# An antibody Fv against 15730_t:CDS:1 from Acaulospora morrowiae

The target was 15730_t:CDS:1, whose residues appear without a prefix: MQFDKLMENIENLNLDTELLDRTTPKINWKGQPLSISHLPHYDALHSKEAHVASTLRLTPIQYLTSKNTLVSSARRYIQKSLPFRKSDAQKLLRIDVNKASKLWEFFMQVKWI

The starting Fv, numbered sequentially along its heavy (H:) and light (L:) chains, was: VH: DVQLQESGPSLVKPSQTLSLTCSVTGDSITNKQWSWIRKFPGNRLEYMGYVNLNGRTYYNPSLKSRISITRDTSKNQYYLDLNSVTTEDTATYYCANTPTGYWGQGTLVTVSA VL: DIVLTQSPATLSVTPGNSVSLSCRASQSVYLKLHWYQQKSHESPRLLIKFASYRASGIPSRFSGSGSGTDFTLSINSVETEDFGMYFCQQSLRNPRTFGGGTKLEIK

Computed backbone of the complex, before any changes:
């Protein structure tokens, strides 16, 4: 998916950043944070999102793709009156299942899912 | 082709409710966010609010509790109700999906006794 | 609210010359800054999305740059059909907000 289309899809989710601005993400990972500030599309990330992506060792594009997939899927689950569980995130994302779980927790914390 | 078309009265008396309809063709209204935006005399644009994919709404605080945005998925339409209008609500009203750049043609609504 | 300040308010240009329009945000909007053109009696037309990506069908003489708080729309070799109003719009925070606009007019 081209980057501008990915961002357009994310924009259609209408995510609220006010809670994100006031939240300290509860995030940890077993390895050293990945340096991502020099990678393409870094400036598309909110500073708190950049912290989460770096901590989980995700590139900006990996983080944004995961964000779009998780949040859009959660919206479809809500439309069908189905719960969106951590295990659903693990099945949907093409990243480490534990990173998927951490992203689920973060998106719940900021009420995007 | 996604197309949006505003309809409703062009003249509304003060204290009444301004009610507009946006008819959407070429896509389901459950697939995108849909917005109401108005342009005042003097070229000032105001983002009034939106309804998102799962039916949740956001309203600009400048409109306080006067605004309501609803939708009818069976008719593929969404609606603006603006209560207790004054002459300051005279504007051209647009329905839009801003992330994709799809806008209706706009409808001028004049609030006058 | 995030305030978008556009400058100049009016820009007079002879066709064939190049111009730059400024939009400054009161706080970082990252890449979530978009540019619209609006001619008299027309709906706004999306020109640039996410600071630098031209929307479909937009001529290459239009380009955008910037991130964070300072953004620029550039029009290389202005054509007569380019005259009208230009607005920036941010999509980081609700309420979404527009700048006050720059009027591009013939010199």
């Amino acid at each position: 998916m081209q980057f501008d289309k990915l961002m357009e899809n994310i924009e259609n989710l209408n995510l609220d950043t006010e809670l994100l601005d006031r939240t300290t993400p509860k995030i940890n990972w077993k390895g050293q944070p990945l340096s991502i500030s020099h990678l393409p599309h870094y400036d598309a990330l909110h500073s708190k999102e950049a912290h989460v992506a770096s901590t989980l060792r995700l590139t900006p594009i990996q983080y944004l793709t995961s964000k779009n997939t998780l949040v859009s899927s959660a919206r479809r689950y809500i439309q069908k009156s189905l719960p969106f569980r951590k295990s659903d995130a693990q099945k949907l994302l093409r990243i480490d299942v534990n990173k998927a779980s951490k992203l689920w927790e973060f998106f719940m914390q900021v009420k995007w899912i | 082709d996604v197309q949006l078309q505003e309809s409703g009265p062009s003249l509304v008396k003060p204290s009444q409710t301004l009610s507009l309809t946006c008819s959407v063709t070429g896509d389901s209204i459950t697939n995108k966010q849909w917005s109401w935006i108005r342009k005042f005399p003097g070229n000032r644009l105001e983002y009034m609010g939106y309804v998102n994919l799962n039916g949740r709404t956001y309203y600009n605080p400048s409109l306080k509790s006067r605004i309501s945005i609803t939708r009818d998925t069976s008719k593929n339409q969404y609606y603006l109700d603006l209560n207790s209008v004054t002459t300051e609500d005279t504007a051209t009203y647009y329905c839009a999906n801003t992330p994709t750049g799809y806008w209706g043609q706009g409808t001028l609504v004049t609030v006058s006794a | 609210d995030i305030v978008l300040t556009q400058s100049p308010a009016t820009l007079s240009v002879t066709p064939g010359n190049s111009v730059s329009l400024s939009c400054r945000a009161s706080q970082s909007v990252y890449l979530k800054l978009h540019w619209y053109q609006q001619k008299s009696h027309e709906s706004p037309r999306l020109l640039i999305k996410f600071a630098s990506y031209r929307a479909s069908g937009i001529p290459s003489r239009f380009s955008g740059s910037g991130s964070g708080t300072d953004f620029t729309l550039s029009i290389n070799s202005v054509e007569t059909e380019d005259f009208g109003m230009y607005f920036c719009q941010q999509s980081l925070r609700n309420p979404r907000t527009f700048g006050g606009g720059t009027k591009l007019e013939i010199k």

All structures were computed, and each statement about binding is a prediction from the modeled interface rather than a measurement.

## CDR-L2 and its neighboring loops

The first design was L:F50I + L:Y53K + L:S91G. L:F50 had rested against M7, E8 and E11, L:Y53 had covered F3 and D4, and L:S91 had hydrogen-bonded to E11. Predicted affinity fell sharply relative to the starting Fv, which remained the baseline. The isoleucine missed E8, the glycine gave up the hydrogen bond, and the lysine left F3 and paired with D4, while L:K49 lost its own salt bridge there. New CDR-L3 bonds to L15 and D16 apparently could not replace this grip on the helix.

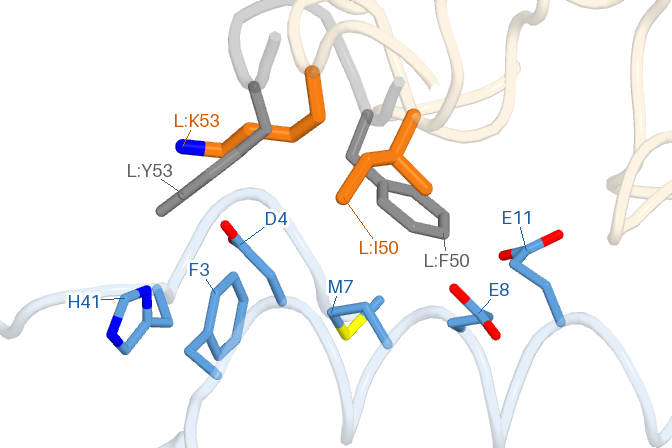
L:F50I and L:Y53K near F3, D4, M7, E8 and E11, with old side chains in gray, new ones in orange and target residues in blue. Throughout, dashed lines are the polar contacts of just the one model drawn; a bond that most other predictions lack is treated as absent in the text.

H:K32E + L:Y30W + L:F50N + L:L92F changed both chains. Besides the helix contacts of L:F50, it involved H:K32 against N12, the backbone bond from L:L92 to T17, and L:Y30, which lay along L45 and H46 and hydrogen-bonded to the S47 backbone. The combination was predicted to weaken binding greatly. The model could not place the Fv reliably, so no contacts explained the loss.

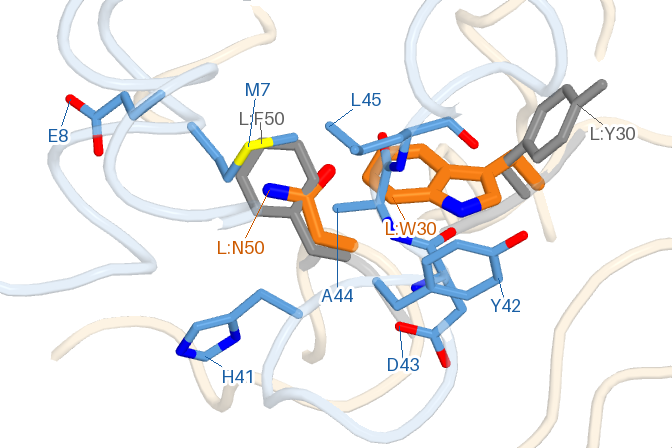
L:Y30W and L:F50N, overlaid on the earlier pose, near M7, E8 and H41 to L45.

In H:K32L + H:P99G + L:Y30E, the residues replaced were the lysine at N12, a CDR-H3 proline touching E11 and N12, and the tyrosine beside H46. Predicted affinity dropped steeply, and the binding mode was again uncertain. Glycine may have loosened CDR-H3, and glutamate could have been unwelcome near D43, but neither effect was isolated.

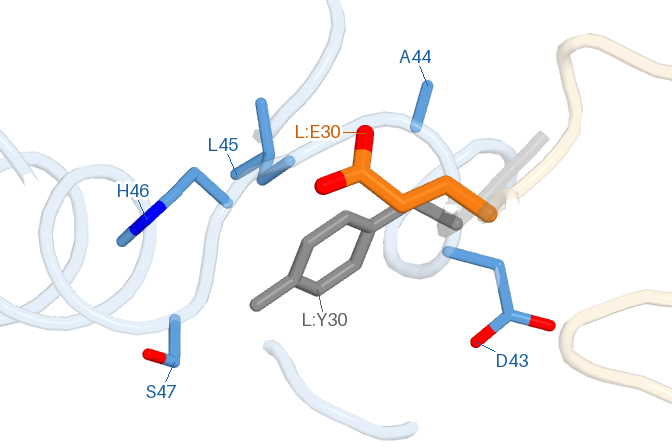
L:Y30E beside target residues D43 to S47.

H:N54G + L:F50D + L:L92Y altered an asparagine that grazed R75, I78 and Q79, the phenylalanine on the helix and the leucine bonded to T17. A large fall in predicted affinity followed, with no dependable model of the complex. The aspartate was a plausible culprit, since it would put negative charge near D4, E8 and E11 while removing the ring from M7.

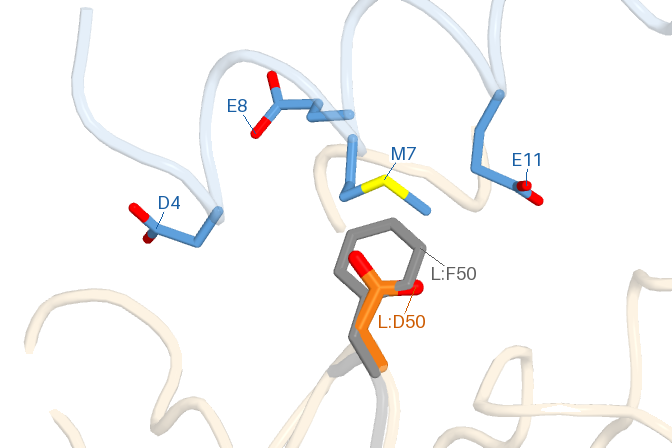
L:F50D, superimposed on the earlier pose, with D4, M7, E8 and E11.

## The light chain at D43–S47 and M7

H:T30N + L:Y30N + L:L31K replaced a threonine that brushed Q79, the tyrosine along L45 and H46, and a leucine against D43 and A44. This was predicted to weaken binding severely. H:N30 remained peripheral, and L:N30 scarcely reached the target. L:K31 formed a salt bridge with D43 but left A44, and L:S67 lost touch with D43. An exposed ion pair was probably poor compensation for the lost packing.

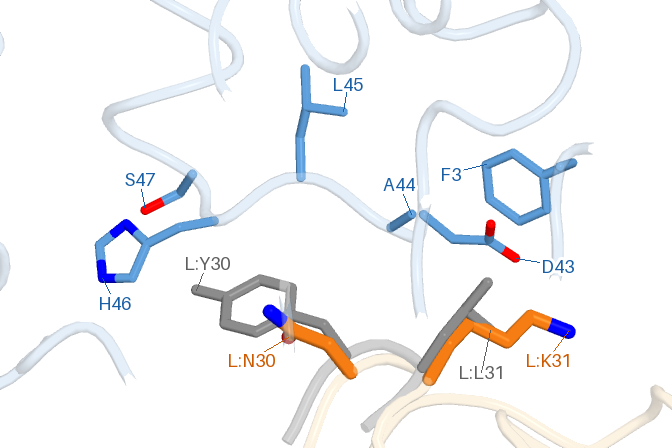
L:Y30N and L:L31K with F3 and the stretch from D43 to S47.

L:Y30Q changed only the tyrosine that contacted L45, H46 and S47. Predicted affinity fell. The glutamine touched H46 and hydrogen-bonded to the backbone of A44 and L45, but the S47 bond disappeared, as did the one from L:L92 to T17. This surface seemed to value a ring's flat face above new polar contacts.

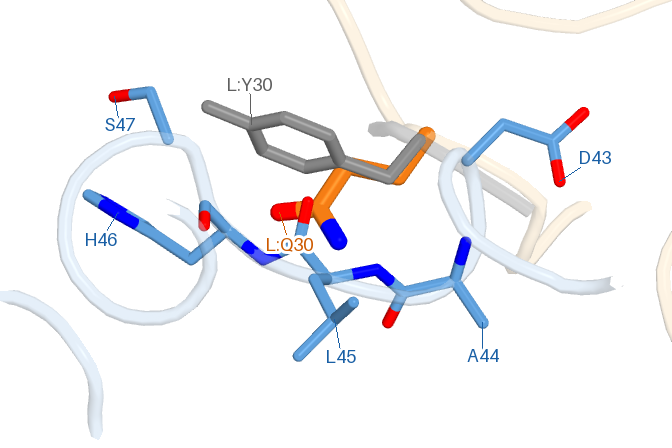
L:Y30Q next to D43, A44, L45, H46 and S47.

L:F50W enlarged the ring lying across M7, E8 and E11. It was predicted to weaken binding. The tryptophan reached D4 but left E11, while L:K49 lost its salt bridge to E8 and L:Y53 its contact with D4. With these neighbors, the extra bulk appeared to disturb the fit.

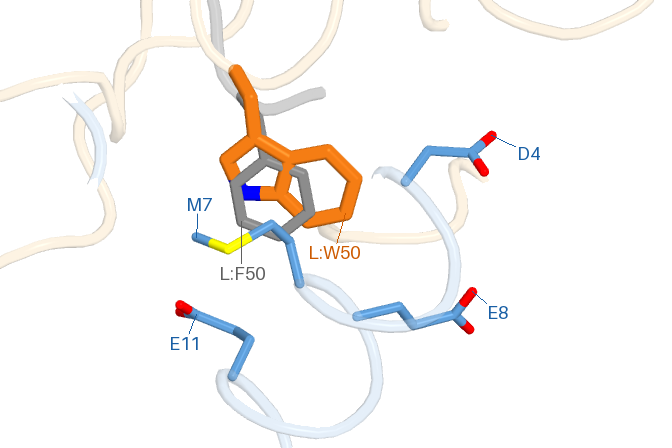
L:F50W against D4, M7, E8 and E11.

## The rim at N12, T17 and F3

H:K32N shortened the side chain resting on N12. Predicted affinity was essentially unchanged, and the baseline stayed. The asparagine hydrogen-bonded to N12, apparently an even trade for the lysine's packing.

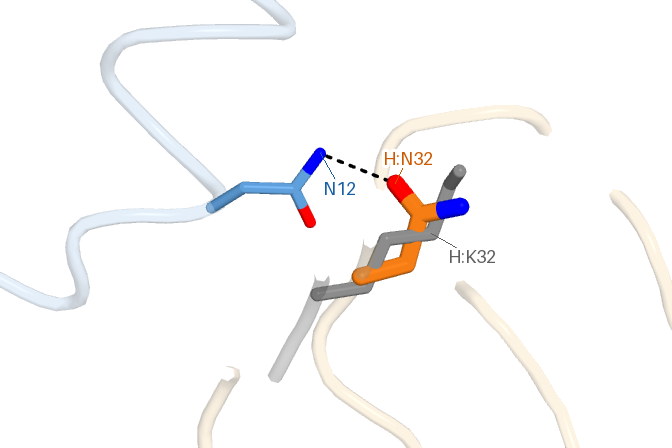
H:K32N beside N12.

H:K32G + L:Y53F + L:L92I removed that lysine, took the hydroxyl off the ring covering F3 and D4, and reshaped the leucine at T17. Predicted affinity held steady, so none of these was kept. The glycine hardly met N12, the phenylalanine retained both partners, and the isoleucine added side-chain contact with T17. Unless gains masked losses, neither the lysine nor the hydroxyl mattered much.

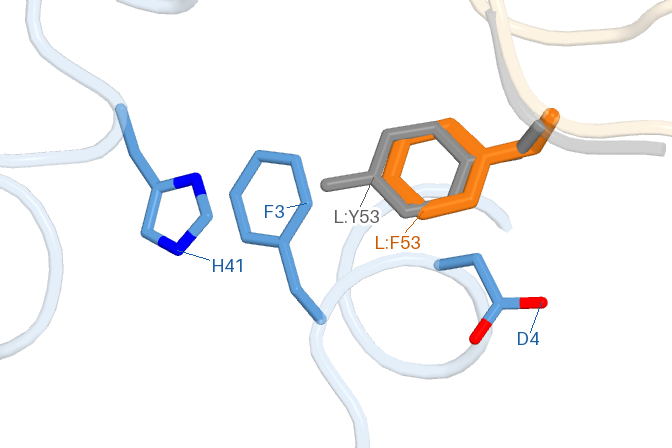
L:Y53F with F3, D4 and H41.

Next came H:N97D + L:L31M + L:R93D. H:N97 had hydrogen-bonded to N12, L:L31 had touched D43 and A44, and L:R93 had lain against E18 and paired with D21. Predicted affinity fell a long way. Neither aspartate held a stable contact, and the L:K32–E11 salt bridge and L:L92–T17 bond vanished, although L:R96 picked up E11. The methionine added F3 and a backbone bond to D43, so the likelier problem was the added negative charge facing an acidic surface.

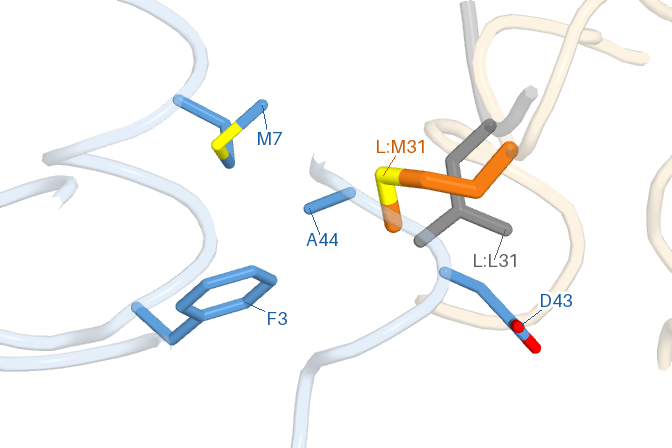
L:L31M among F3, M7, D43 and A44.

L:L31M + L:Y53F + L:L92F combined nonpolar mutations at the residues facing D43 and A44, F3 and D4, and T17, respectively. Predicted affinity rose, and this became the baseline. L:M31 and L:F53 kept their predecessors' contacts, while L:F92 preserved the backbone bond and set its ring against T17 and H46. Elsewhere, H:N52 bonded to N14 and L:R96 paired with E11. Bridging two target segments with a ring was an attractive explanation, though the gain belonged to the set as a whole.

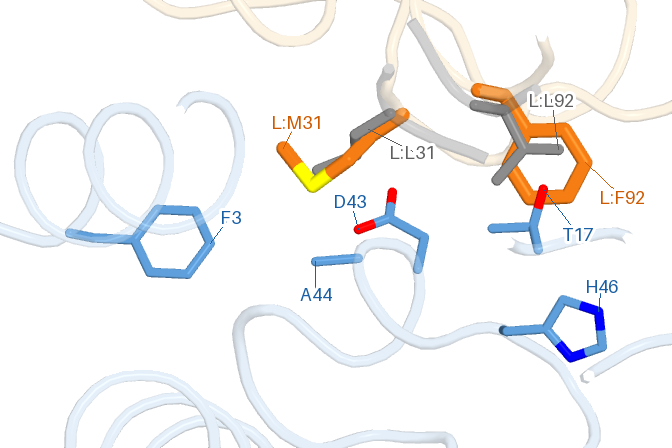
L:L31M and L:L92F with F3, T17, D43, A44 and H46.

## The heavy chain at N12 and N14

H:P99S replaced the proline against E11 and N12. Predicted affinity barely moved, and the mutation was not retained. The serine touched only E11, and the H:N52–N14 bond was lost as L:S67 gained one to D43. The proline ring itself seemed dispensable.

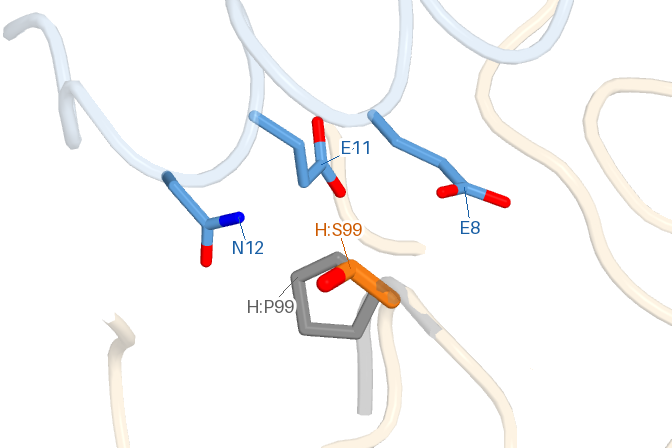
H:P99S near E8, E11 and N12.

H:Q33L changed a glutamine that lay against N14 and hydrogen-bonded to it, to the E11 backbone and, through its own backbone, to N12. The mutation was predicted to strengthen binding and joined the baseline. Leucine kept the N12 bond and the N14 packing, and H:L53 gained contact with L13, but H:N52 and L:R96 lost their polar links to the target. The contacts did not readily explain the gain; perhaps leucine was cheaper to bury than an amide.

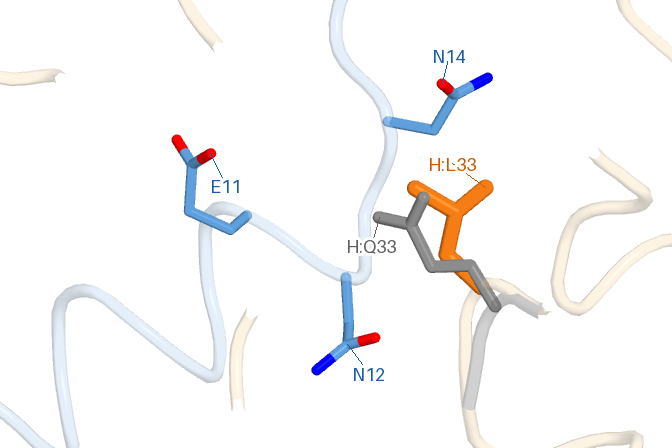
H:Q33L with E11, N12 and N14.

H:Y50G + H:L53W + L:Y30F + L:K32S followed. H:Y50 had touched and hydrogen-bonded to N14, H:L53 had contacted L13 and Q79, L:Y30 had covered L45 and H46, and L:K32 had formed a salt bridge with E11. There was no appreciable change in predicted affinity, and the baseline stood. The glycine and serine largely withdrew from the target, while the tryptophan lay against R75 and Q79 and L:N94 bonded to N14, possibly offsetting those losses. L:F30 kept the tyrosine's packing, consistent with the ring being the useful part.

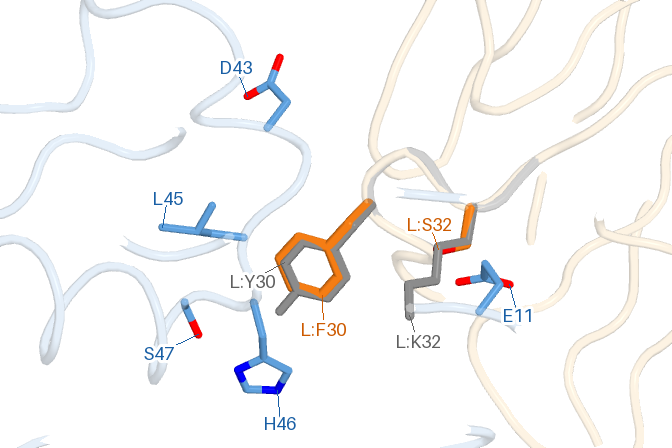
L:Y30F and L:K32S with E11, D43, L45, H46 and S47.

## Both chains around E11

H:N31D + H:L33Q + H:P99I + L:K32Y changed an asparagine with no lasting target contact, restored glutamine in place of the leucine at N12 and N14, and replaced the proline at E11 and N12 and the lysine paired with E11. Predicted affinity rose, and all four mutations were carried forward.

H:D31 stayed clear of the target and H:Q33 only skimmed it. H:I99, however, spanned E8, E11 and N12, and L:Y32 lay against M7, E11 and A44 while hydrogen-bonding to the A44 backbone. L:M31 also reached F3 and the D43 backbone. This broader packing probably outweighed the lost salt bridge and the lost contacts of H:K32 and H:N97 with N12, although no mutation was tested alone.

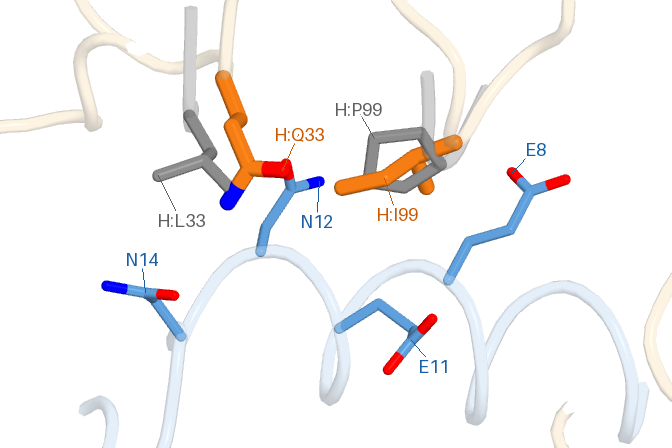
H:P99I and H:L33Q beside E8, E11, N12 and N14.

H:I99K + L:S91Y + L:R96T replaced that isoleucine on the helix, the serine hydrogen-bonded to E11 and an arginine just within reach of N14. The design was predicted to weaken binding substantially. The lysine paired with E11 and bonded to N14 but abandoned E8 and N12. The tyrosine touched E11 without the serine's hydrogen bond, the threonine made no consistent contact, and H:Y50 came away from N14. Crowding around E11 may have shifted the heavy chain.

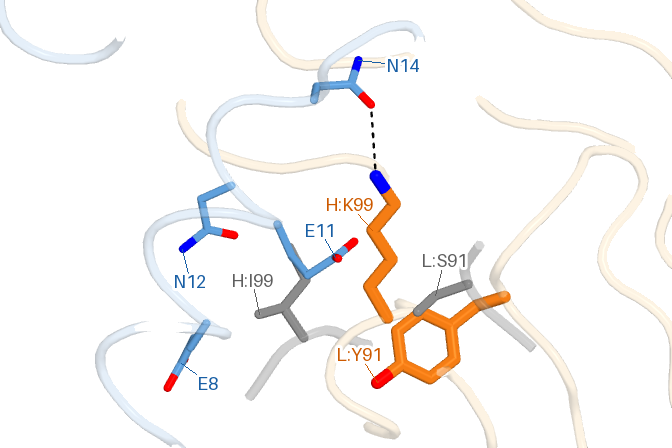
H:I99K and L:S91Y around E8, E11, N12 and N14.

L:F50W + L:F53R + L:N94W changed the ring on M7, E8 and E11, the ring on F3 and D4, and an asparagine that grazed E18. Predicted affinity stayed about level, and the mutations were not adopted. This time L:W50 reached D4 while keeping E11, to which it hydrogen-bonded. L:R53 retained F3 and paired with D4, whereas L:W94 found no stable partner. The effect of tryptophan at L:50 thus seemed to depend on its surroundings.

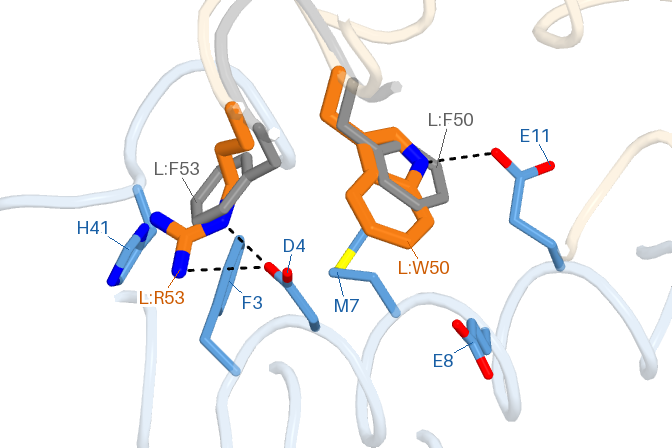
L:F50W and L:F53R with F3, D4, M7, E8, E11 and H41.

## The complex and what the target favors

The best design overall differed from the start by H:N31D + H:P99I + L:L31M + L:K32Y + L:Y53F + L:L92F. It had a confidently modeled interface and much higher predicted affinity than the starting Fv.

Its sequence was: VH: DVQLQESGPSLVKPSQTLSLTCSVTGDSITDKQWSWIRKFPGNRLEYMGYVNLNGRTYYNPSLKSRISITRDTSKNQYYLDLNSVTTEDTATYYCANTITGYWGQGTLVTVSA VL: DIVLTQSPATLSVTPGNSVSLSCRASQSVYMYLHWYQQKSHESPRLLIKFASFRASGIPSRFSGSGSGTDFTLSINSVETEDFGMYFCQQSFRNPRTFGGGTKLEIK

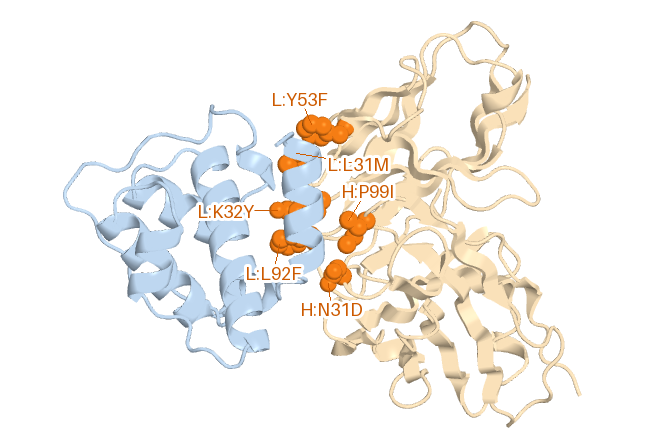
The whole complex, with the target in pale blue, the Fv in pale orange and side chains that differ from the start as orange spheres.

The predictions favored aromatic and nonpolar coverage of this largely acidic site. On the F3–N12 helix, that meant phenylalanine at L:50, a ring or possibly arginine at L:53, and isoleucine at H:99. Along D43–S47, they favored a ring at L:30 and a nonpolar chain such as methionine at L:31. L:Y32 and L:F92 each bridged two target segments, though both gained their places as part of larger sets.

The polar contacts that persisted were L:K49 with D4 and E8, the small L:S91 with E11, and L:R93 with D21. The heavy-chain edge was more forgiving: H:32 tolerated smaller residues, and leucine at H:33 raised predicted affinity in the one background where it was introduced.

The predictions argued against small or polar replacements for the rings at L:30 and L:50, against new acidic residues facing the target's carboxylates, and against giving up broad packing for a salt bridge.